Client: My target is a DUF3509 domain-containing protein from Pseudomonadaceae, possibly just one domain of it: MTTPITRNTAMRLASEAFVPYGCKVRSHEADDSFSLTVHDLQGQVVLSIENIQSTQYANPLRLAGVIGQARADLQRQGRNLDPWAMPFIPDPEVLPEAPPVY

My starting binder is a nanobody: QVQLVESGGGLVQAGGSLRLSCAASGFTFGIIRMYWYRQAPGKEREWVAAITGGRGTTRYADSVKGRFTISRDNAKNTVYLQMNSLKPEDTAVYYCNVLAFDASGDIDHYWGQGTQVTVSA

Here is the predicted structure of the unmutated complex.
């Protein structure tokens, strides 16, 4: 693990992991953590993960584990999710995100 | 202030085509992904298509694969939905949705007002 994931990159990765459901991700700069909620198509919260800290998100394998468990929890509820996988190298420069200017 | 403006809805006969547009403005901290959803009367809102902000990788619901195409013009921050071979079952209000960073560094979904698509038999 030679490429630590920043909080913003982890938030972006997590926000993309629950399509087609909505996902709200909130940063907590004071303790370098974030939280997320997944919403069904009516806007009801169906999953919530609080206080994801750098010890959990900076390591790609740990972050993949956190996201993977959340996806499994939703699938056990009978919810269909689009395929998702942790990028092998979650470098911001190689992530599938828009160029920085709009 | 963020804004999503949808257009292109209307009445069309079965087998016809429509092109929806969604112009996004005010998203200065980065758009992550853009989506189309739809909601038919008496039904739950359902996801239709998604396109990523970077390479423009696309995803489609099974019910529209091969008939609908999502695309994006990054210079205009506009997403399109080309709908071909329309069926009465496609009748719905179509919503644009944008997943983006806000000024606080949070990530949230933003919804448009919707545009009506009606497909007559």

Where do they meet?

Consultant: The nanobody covers a helical stretch of the target from Met11 to Glu16, a loop carrying Val19 and Pro20, and a strand from Gly22 to Ser27. Its CDR3 lies along that strand, with binder Ile107 hydrogen-bonded backbone to backbone with target Val25. Numbering is sequential along each chain and follows no antibody scheme. All structures and outcomes here are model predictions, so experiments could show something different.

Client: The first step is Ile32Phe in CDR1, where the isoleucine rests against target Arg12. What happens?

Consultant: Computed binding goes down, and the variant has no reliable placement on the target. The ring may be too bulky here, though there are no contacts to check that against.

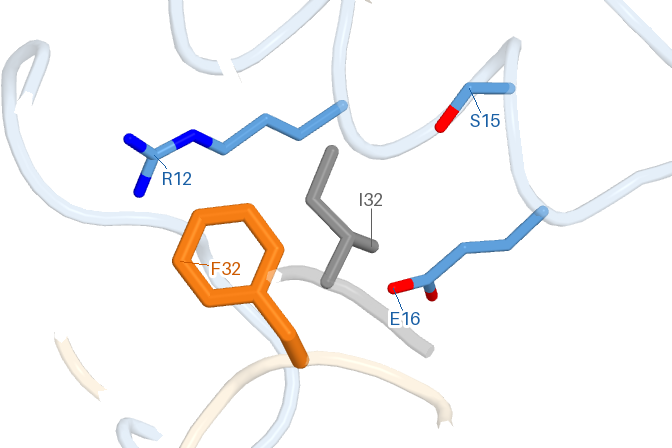
Binder Ile32Phe near target Arg12, Ser15 and Glu16, with the old side chain gray, the new one orange and target residues blue. Here and below, any dashes link polar atoms that lie close in one sampled model; the text goes by what most predictions agree on, which may be fewer bonds.

Client: What about Ile31Val, Ile32Pro and Leu99Ile? In CDR1, Ile31 has no steady contact and Ile32 meets target Arg12, while Leu99 in CDR3 touches target Ser15.

Consultant: The set is expected to reduce affinity, and no dependable pose emerges. Proline might distort CDR1, but any of the three could be responsible.

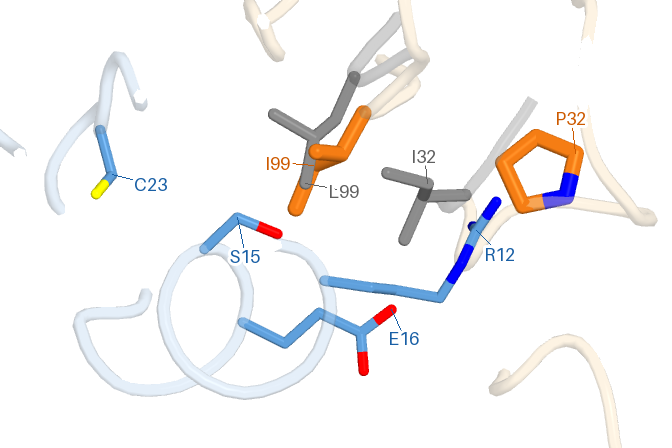
Binder Leu99Ile and Ile32Pro with target Arg12, Ser15, Glu16 and Cys23.

Client: And Phe27Tyr, Arg33Lys and Phe101Tyr? In CDR1, Phe27 has no steady partner, while Arg33 forms a salt bridge with target Glu16 and touches target Val19. Phe101 in CDR3 lies against target Arg12.

Consultant: The modelled interface deteriorates, so the starting design remains the running best. Each substitution looks conservative, yet together they leave the pose uncertain and the cause unclear.

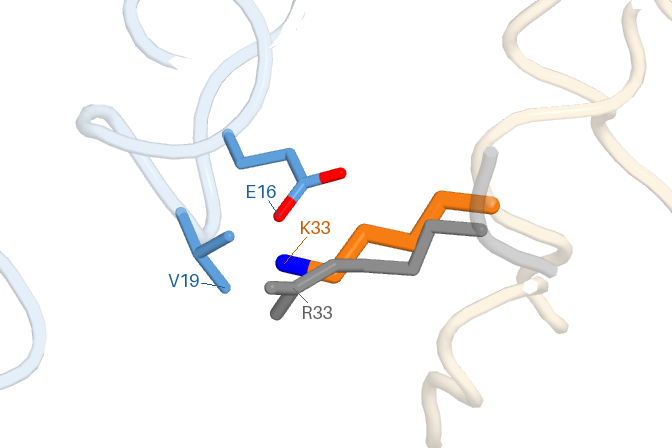
Binder Arg33Lys with target Glu16 and Val19.

Client: Next is Arg33Ile with Gly54Asp. That replaces the arginine paired with target Glu16, and a CDR2 glycine with no steady contact.

Consultant: Computed binding goes up sharply, and this becomes the running best. The pose shifts, with binder Ile33 packing against target Glu16 and binder Asp54 just grazing target Pro96. A compact hydrophobic side chain may let the nanobody settle better than the salt bridge does, but the two substitutions cannot be separated.

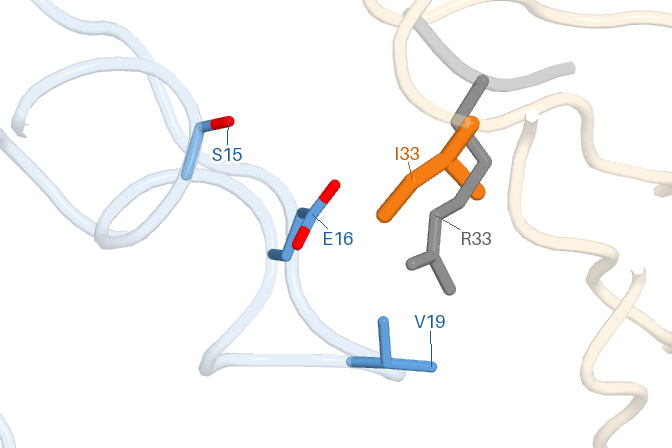
Binder Arg33Ile with target Ser15, Glu16 and Val19.

Client: What does Arg59Tyr do? This CDR2 arginine lies against target Asp82 and forms a salt bridge with it.

Consultant: The modelled interface improves, and the substitution is carried forward. The tyrosine still touches target Asp82 and also reaches target Val19. Covering that hydrophobic side chain plausibly outweighs the lost charge pair in this design.

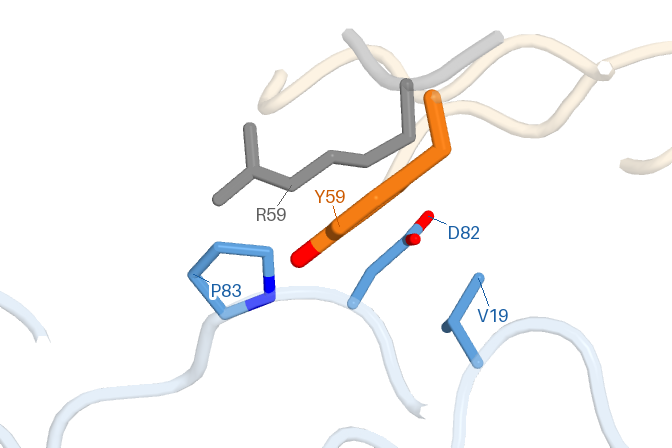
Binder Arg59Tyr with target Val19, Asp82 and Pro83.

Client: Now Tyr35Met and Asp54Lys. Tyr35 in CDR1 only brushes target Tyr21, and binder Asp54 sits near the like charge of target Glu16.

Consultant: This pair is expected to reduce affinity greatly. Neither new residue finds a steady contact, so reversing the charge yields no salt bridge with target Glu16. Losing the aromatic ring, the acid or both may be the cost.

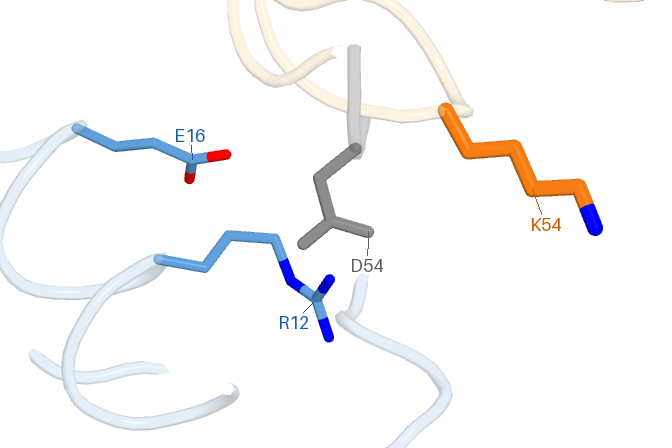
Binder Asp54Lys with target Arg12 and Glu16.

Client: How about Asp54Gly, Tyr59Arg and Asp108Glu? Binder Asp54 is near target Glu16, binder Tyr59 covers target Val19 and Asp82, and Asp108 in CDR3 forms a salt bridge with target Lys24.

Consultant: Computed binding goes down steeply. In a shifted pose, binder Arg59 touches target Asp82 but misses Val19, and binder Glu108 meets target Lys24 without the salt bridge. Framework Glu44 also loses its hydrogen bond to target Gln42. Several of these losses may contribute.

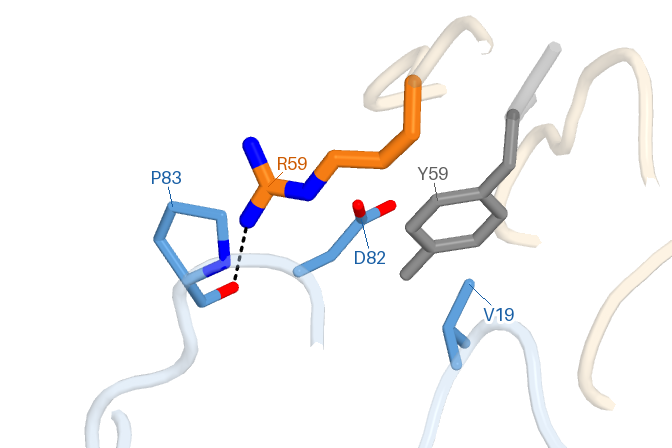
Binder Tyr59Arg with target Val19, Asp82 and Pro83.

Client: Then Ile32Val and Ile33Val. Both isoleucines touch target Glu16, and the first also touches target Arg12.

Consultant: Computed binding is essentially unchanged, and the running best keeps its isoleucines. The valines hold the same partners, while binder Thr52 gains contact with target Glu16 and binder Leu99 with target Cys23. Slightly smaller branched side chains seem sufficient here.

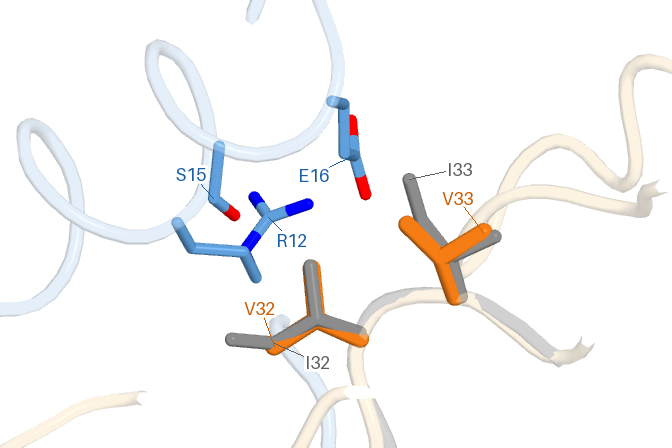
Binder Ile32Val and Ile33Val with target Arg12, Ser15 and Glu16.

Client: What of Tyr59Phe and Asp106Glu? The tyrosine covers target Val19 and Asp82. Asp106 in CDR3 leans on target Arg26 and hydrogen-bonds to both the backbone and side chain of target Ser27.

Consultant: The modelled interface deteriorates badly. Phenylalanine keeps the tyrosine's partners, whereas glutamate stays against target Arg26 but loses both bonds to target Ser27. That points to glutamate's extra length, although the missing tyrosine hydroxyl could also matter.

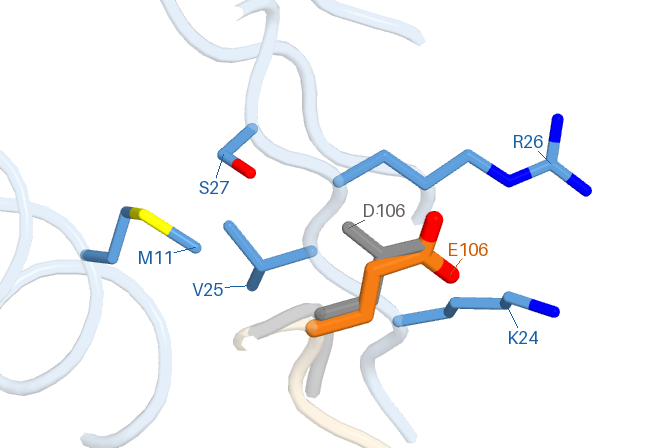
Binder Asp106Glu with target Met11 and Lys24 through Ser27.

Client: The next step combines Tyr35Trp, Leu99Gln and Asp106Asn. The tyrosine grazes target Tyr21, the leucine touches target Ser15, and the aspartate holds target Arg26 and Ser27.

Consultant: Together they are expected to enhance affinity, and all three enter the running best. Binder Trp35 spreads over target Val19, Pro20 and Gly22. Binder Gln99 hydrogen-bonds to the backbone and side chain of target Ser15, and binder Asn106 keeps target Arg26 and the bond to the Ser27 backbone. The broader ring and new polar contacts probably help, though none is tested alone.

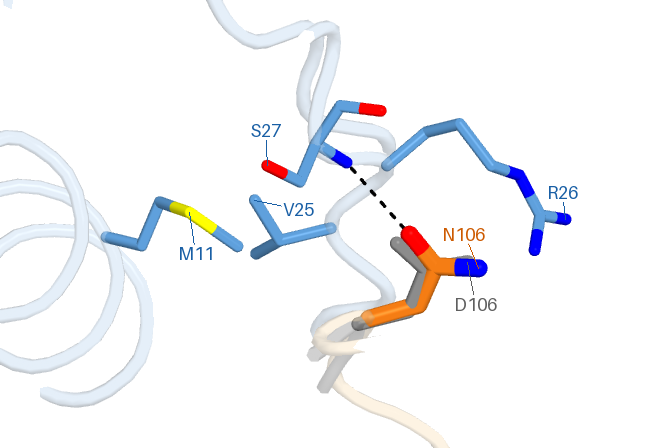
Binder Asp106Asn with target Met11, Val25, Arg26 and Ser27.

Client: And Ile33Leu with Ile107Val? Binder Ile33 touches target Glu16, while binder Ile107 nestles among target Met11, Ser15 and Val25.

Consultant: Computed binding goes down by a wide margin. The pose shifts, and binder Leu33 moves to target Val19 and Pro20, which binder Trp35 no longer touches. Binder Val107 keeps the backbone pairing but loses target Met11, and binder Ile32 leaves target Arg12. New contacts elsewhere, including framework contacts with target Leu41, apparently cannot compensate. Side-chain shape seems important at one or both positions.

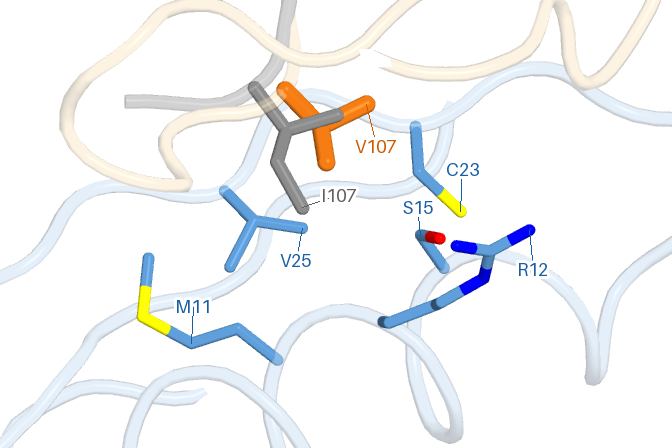
Binder Ile107Val with target Met11, Ser15 and Val25.

Client: What about Asp54Asn and Phe101Tyr? Binder Asp54 now forms a salt bridge with target Arg12, still near target Glu16, and binder Phe101 lies against target Asn8 and Arg12.

Consultant: They are expected to reduce affinity substantially, and the variant cannot be placed with confidence. Losing the charge pair could explain it. So could the added hydroxyl, since both variants containing Phe101Tyr lack a reliable pose.

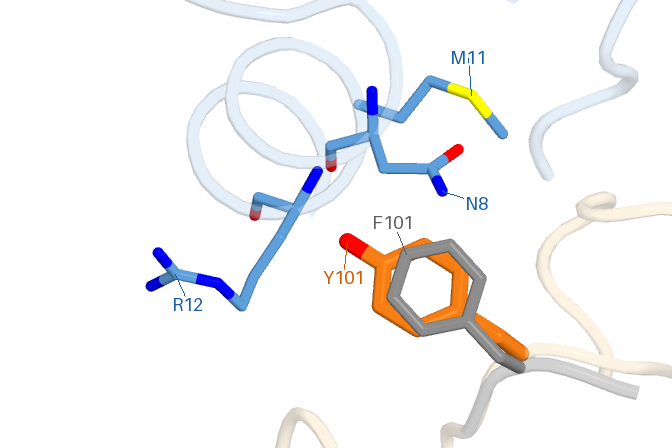
Binder Phe101Tyr with target Asn8, Met11 and Arg12.

Client: Next, Arg55His and Gly105Ala. Arg55 in CDR2 is near the like charge of target Arg12, and Gly105 in CDR3 skims target Met11 and Ser27.

Consultant: Computed binding stays about level, so neither is kept. The histidine has no steady contact, and the alanine only brushes target Asn8, Met11 and Ser27. Any repulsion from the arginine seems to matter little.

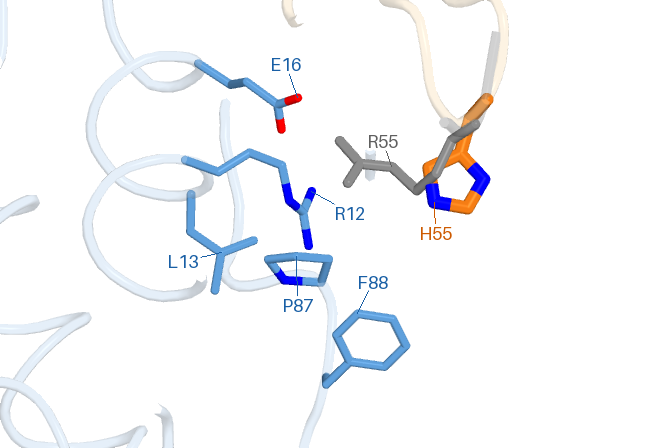
Binder Arg55His with target Arg12, Leu13 and Glu16.

Client: What does Tyr59Arg do alone? The tyrosine still covers target Val19 and Asp82.

Consultant: The modelled interface deteriorates severely. The nanobody takes a different pose, with the arginine against target Leu95. In this background, the ring appears to help hold the binder at its site.

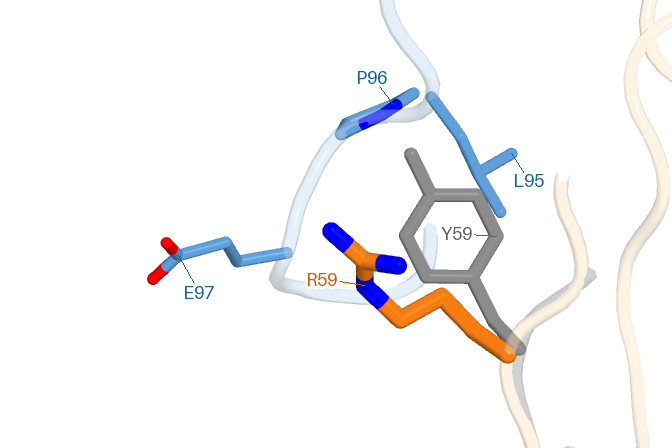
Binder Tyr59Arg with target Leu95, Pro96 and Glu97.

Client: And Asp54Glu with Tyr59Gly? The aspartate pairs with target Arg12, and the tyrosine sits on target Val19 and Asp82.

Consultant: Computed binding goes down heavily, again with a different pose. Binder Glu54 still forms a salt bridge with target Arg12, but the glycine has no steady contact. Removing the side chain at binder position 59 is the likelier cause.

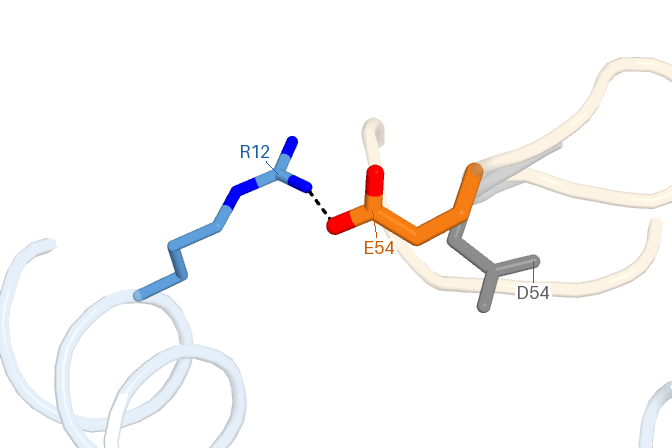
Binder Asp54Glu with target Arg12.

Client: Then Met34Arg with Tyr59Arg. Met34 in CDR1 has no steady target contact, and the tyrosine has those same partners.

Consultant: The modelled interface improves, making this the running best. Binder Arg59 now touches target Val19 and Asp82 and forms a salt bridge with the latter. The backbone of framework Arg45 gains a hydrogen bond to target Gln42, and binder Gln99 trades its bond to the target Ser15 side chain for one to the target Cys23 backbone.

Since Tyr59Arg alone lowers computed binding, Met34Arg makes the difference. Yet binder Arg34 has no steady target contact, so its effect is presumably indirect, and the contacts do not explain it.

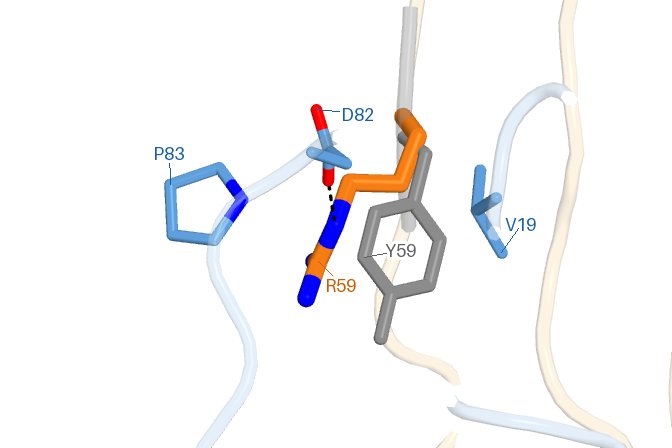
Binder Tyr59Arg with target Val19, Asp82 and Pro83.

Client: How about Phe101Ile and His109Ile in CDR3? The phenylalanine lies against target Asn8 and Arg12. The histidine touches target Gly22 and hydrogen-bonds to the backbone of target Cys23.

Consultant: This step is expected to reduce affinity markedly. Binder Ile101 hardly reaches target Arg12. Binder Ile109 touches target Gly22, Cys23, Lys24 and His39, but its side chain cannot make the hydrogen bond. The pose shifts, and despite some gains in CDR3, the framework loses contacts with target Gln42 and Val19. The added packing probably cannot replace the ring contact and polar bond.

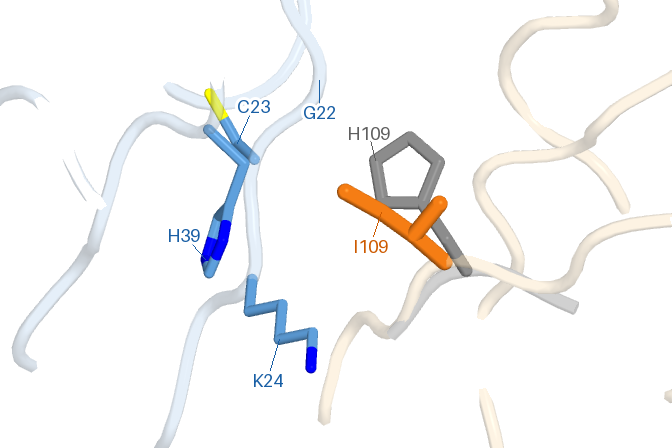
Binder His109Ile with target Gly22, Cys23, Lys24 and His39.

Client: And Phe101Val, Gly105Val and Asp108Asn? The phenylalanine meets target Asn8 and Arg12, the glycine skims target Met11 and Ser27, and the aspartate pairs with target Lys24.

Consultant: Computed binding goes down a long way. The pose is different, with both valines on target Leu61 and Ala64, and binder Val101 also reaching target Met86 and Phe88. Binder Asn108 has no steady partner. Losing the ring and salt bridge together may release CDR3 from its original site.

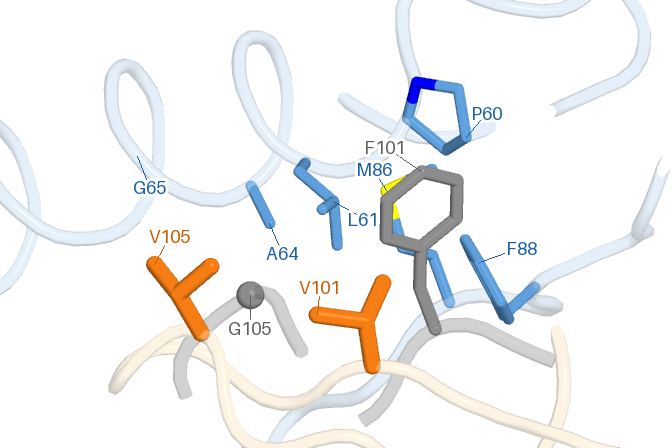
Binder Phe101Val and Gly105Val with target Leu61, Ala64, Met86 and Phe88.

Client: Which design comes out best overall?

Consultant: The one from the step pairing Met34Arg with Tyr59Arg: QVQLVESGGGLVQAGGSLRLSCAASGFTFGIIIRWWYRQAPGKEREWVAAITGDRGTTRYADSVKGRFTISRDNAKNTVYLQMNSLKPEDTAVYYCNVQAFDASGNIDHYWGQGTQVTVSA

Relative to the start, it carries Arg33Ile, Met34Arg, Tyr35Trp, Gly54Asp, Leu99Gln and Asp106Asn, with position 59 back to arginine. Its computed binding is far higher, and its interface is predicted with confidence.

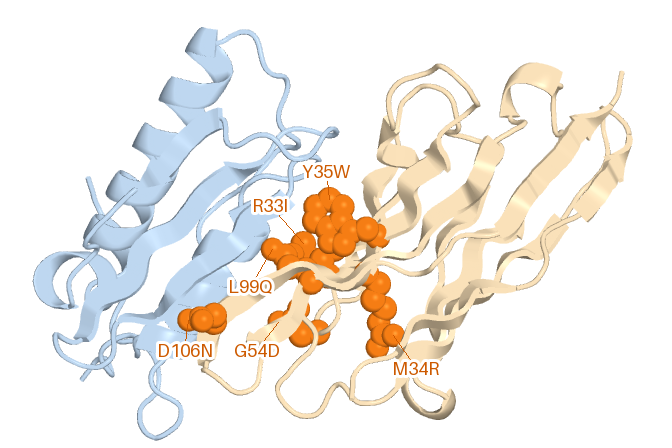
The whole final complex, with the target pale blue, the binder pale orange and side chains that differ from the start as orange spheres.

Client: So what does this target want from a binder?

Consultant: The predictions favor a CDR3 fitted closely to the target strand. Binder Ile107 supplies backbone pairing and hydrophobic bulk, flanked by a short polar residue at 106 for target Ser27 and aspartate at 108 for target Lys24. Binder Gln99 and His109 hydrogen-bond to the target backbone.

Over the target helix, they favor phenylalanine at binder position 101 and isoleucine or valine at 32 and 33. Binder Asp54 belongs to the favored designs too, although in the final one it is binder Arg55 that forms a salt bridge there, with target Glu16. Target Val19 and Pro20 suit broad rings, supplied by binder Trp35 and framework Trp47. Binder position 59 does best spanning target Val19 and Asp82, as tyrosine or as arginine accompanied by binder Arg34.

The predictions disfavor phenylalanine at binder position 32, and combinations that lengthen the acids at 106 or 108, shrink 107, strip the side chain from 59, or replace Asp54, Phe101 or His109. Most of those warnings come from grouped substitutions, so they are less certain for any single position.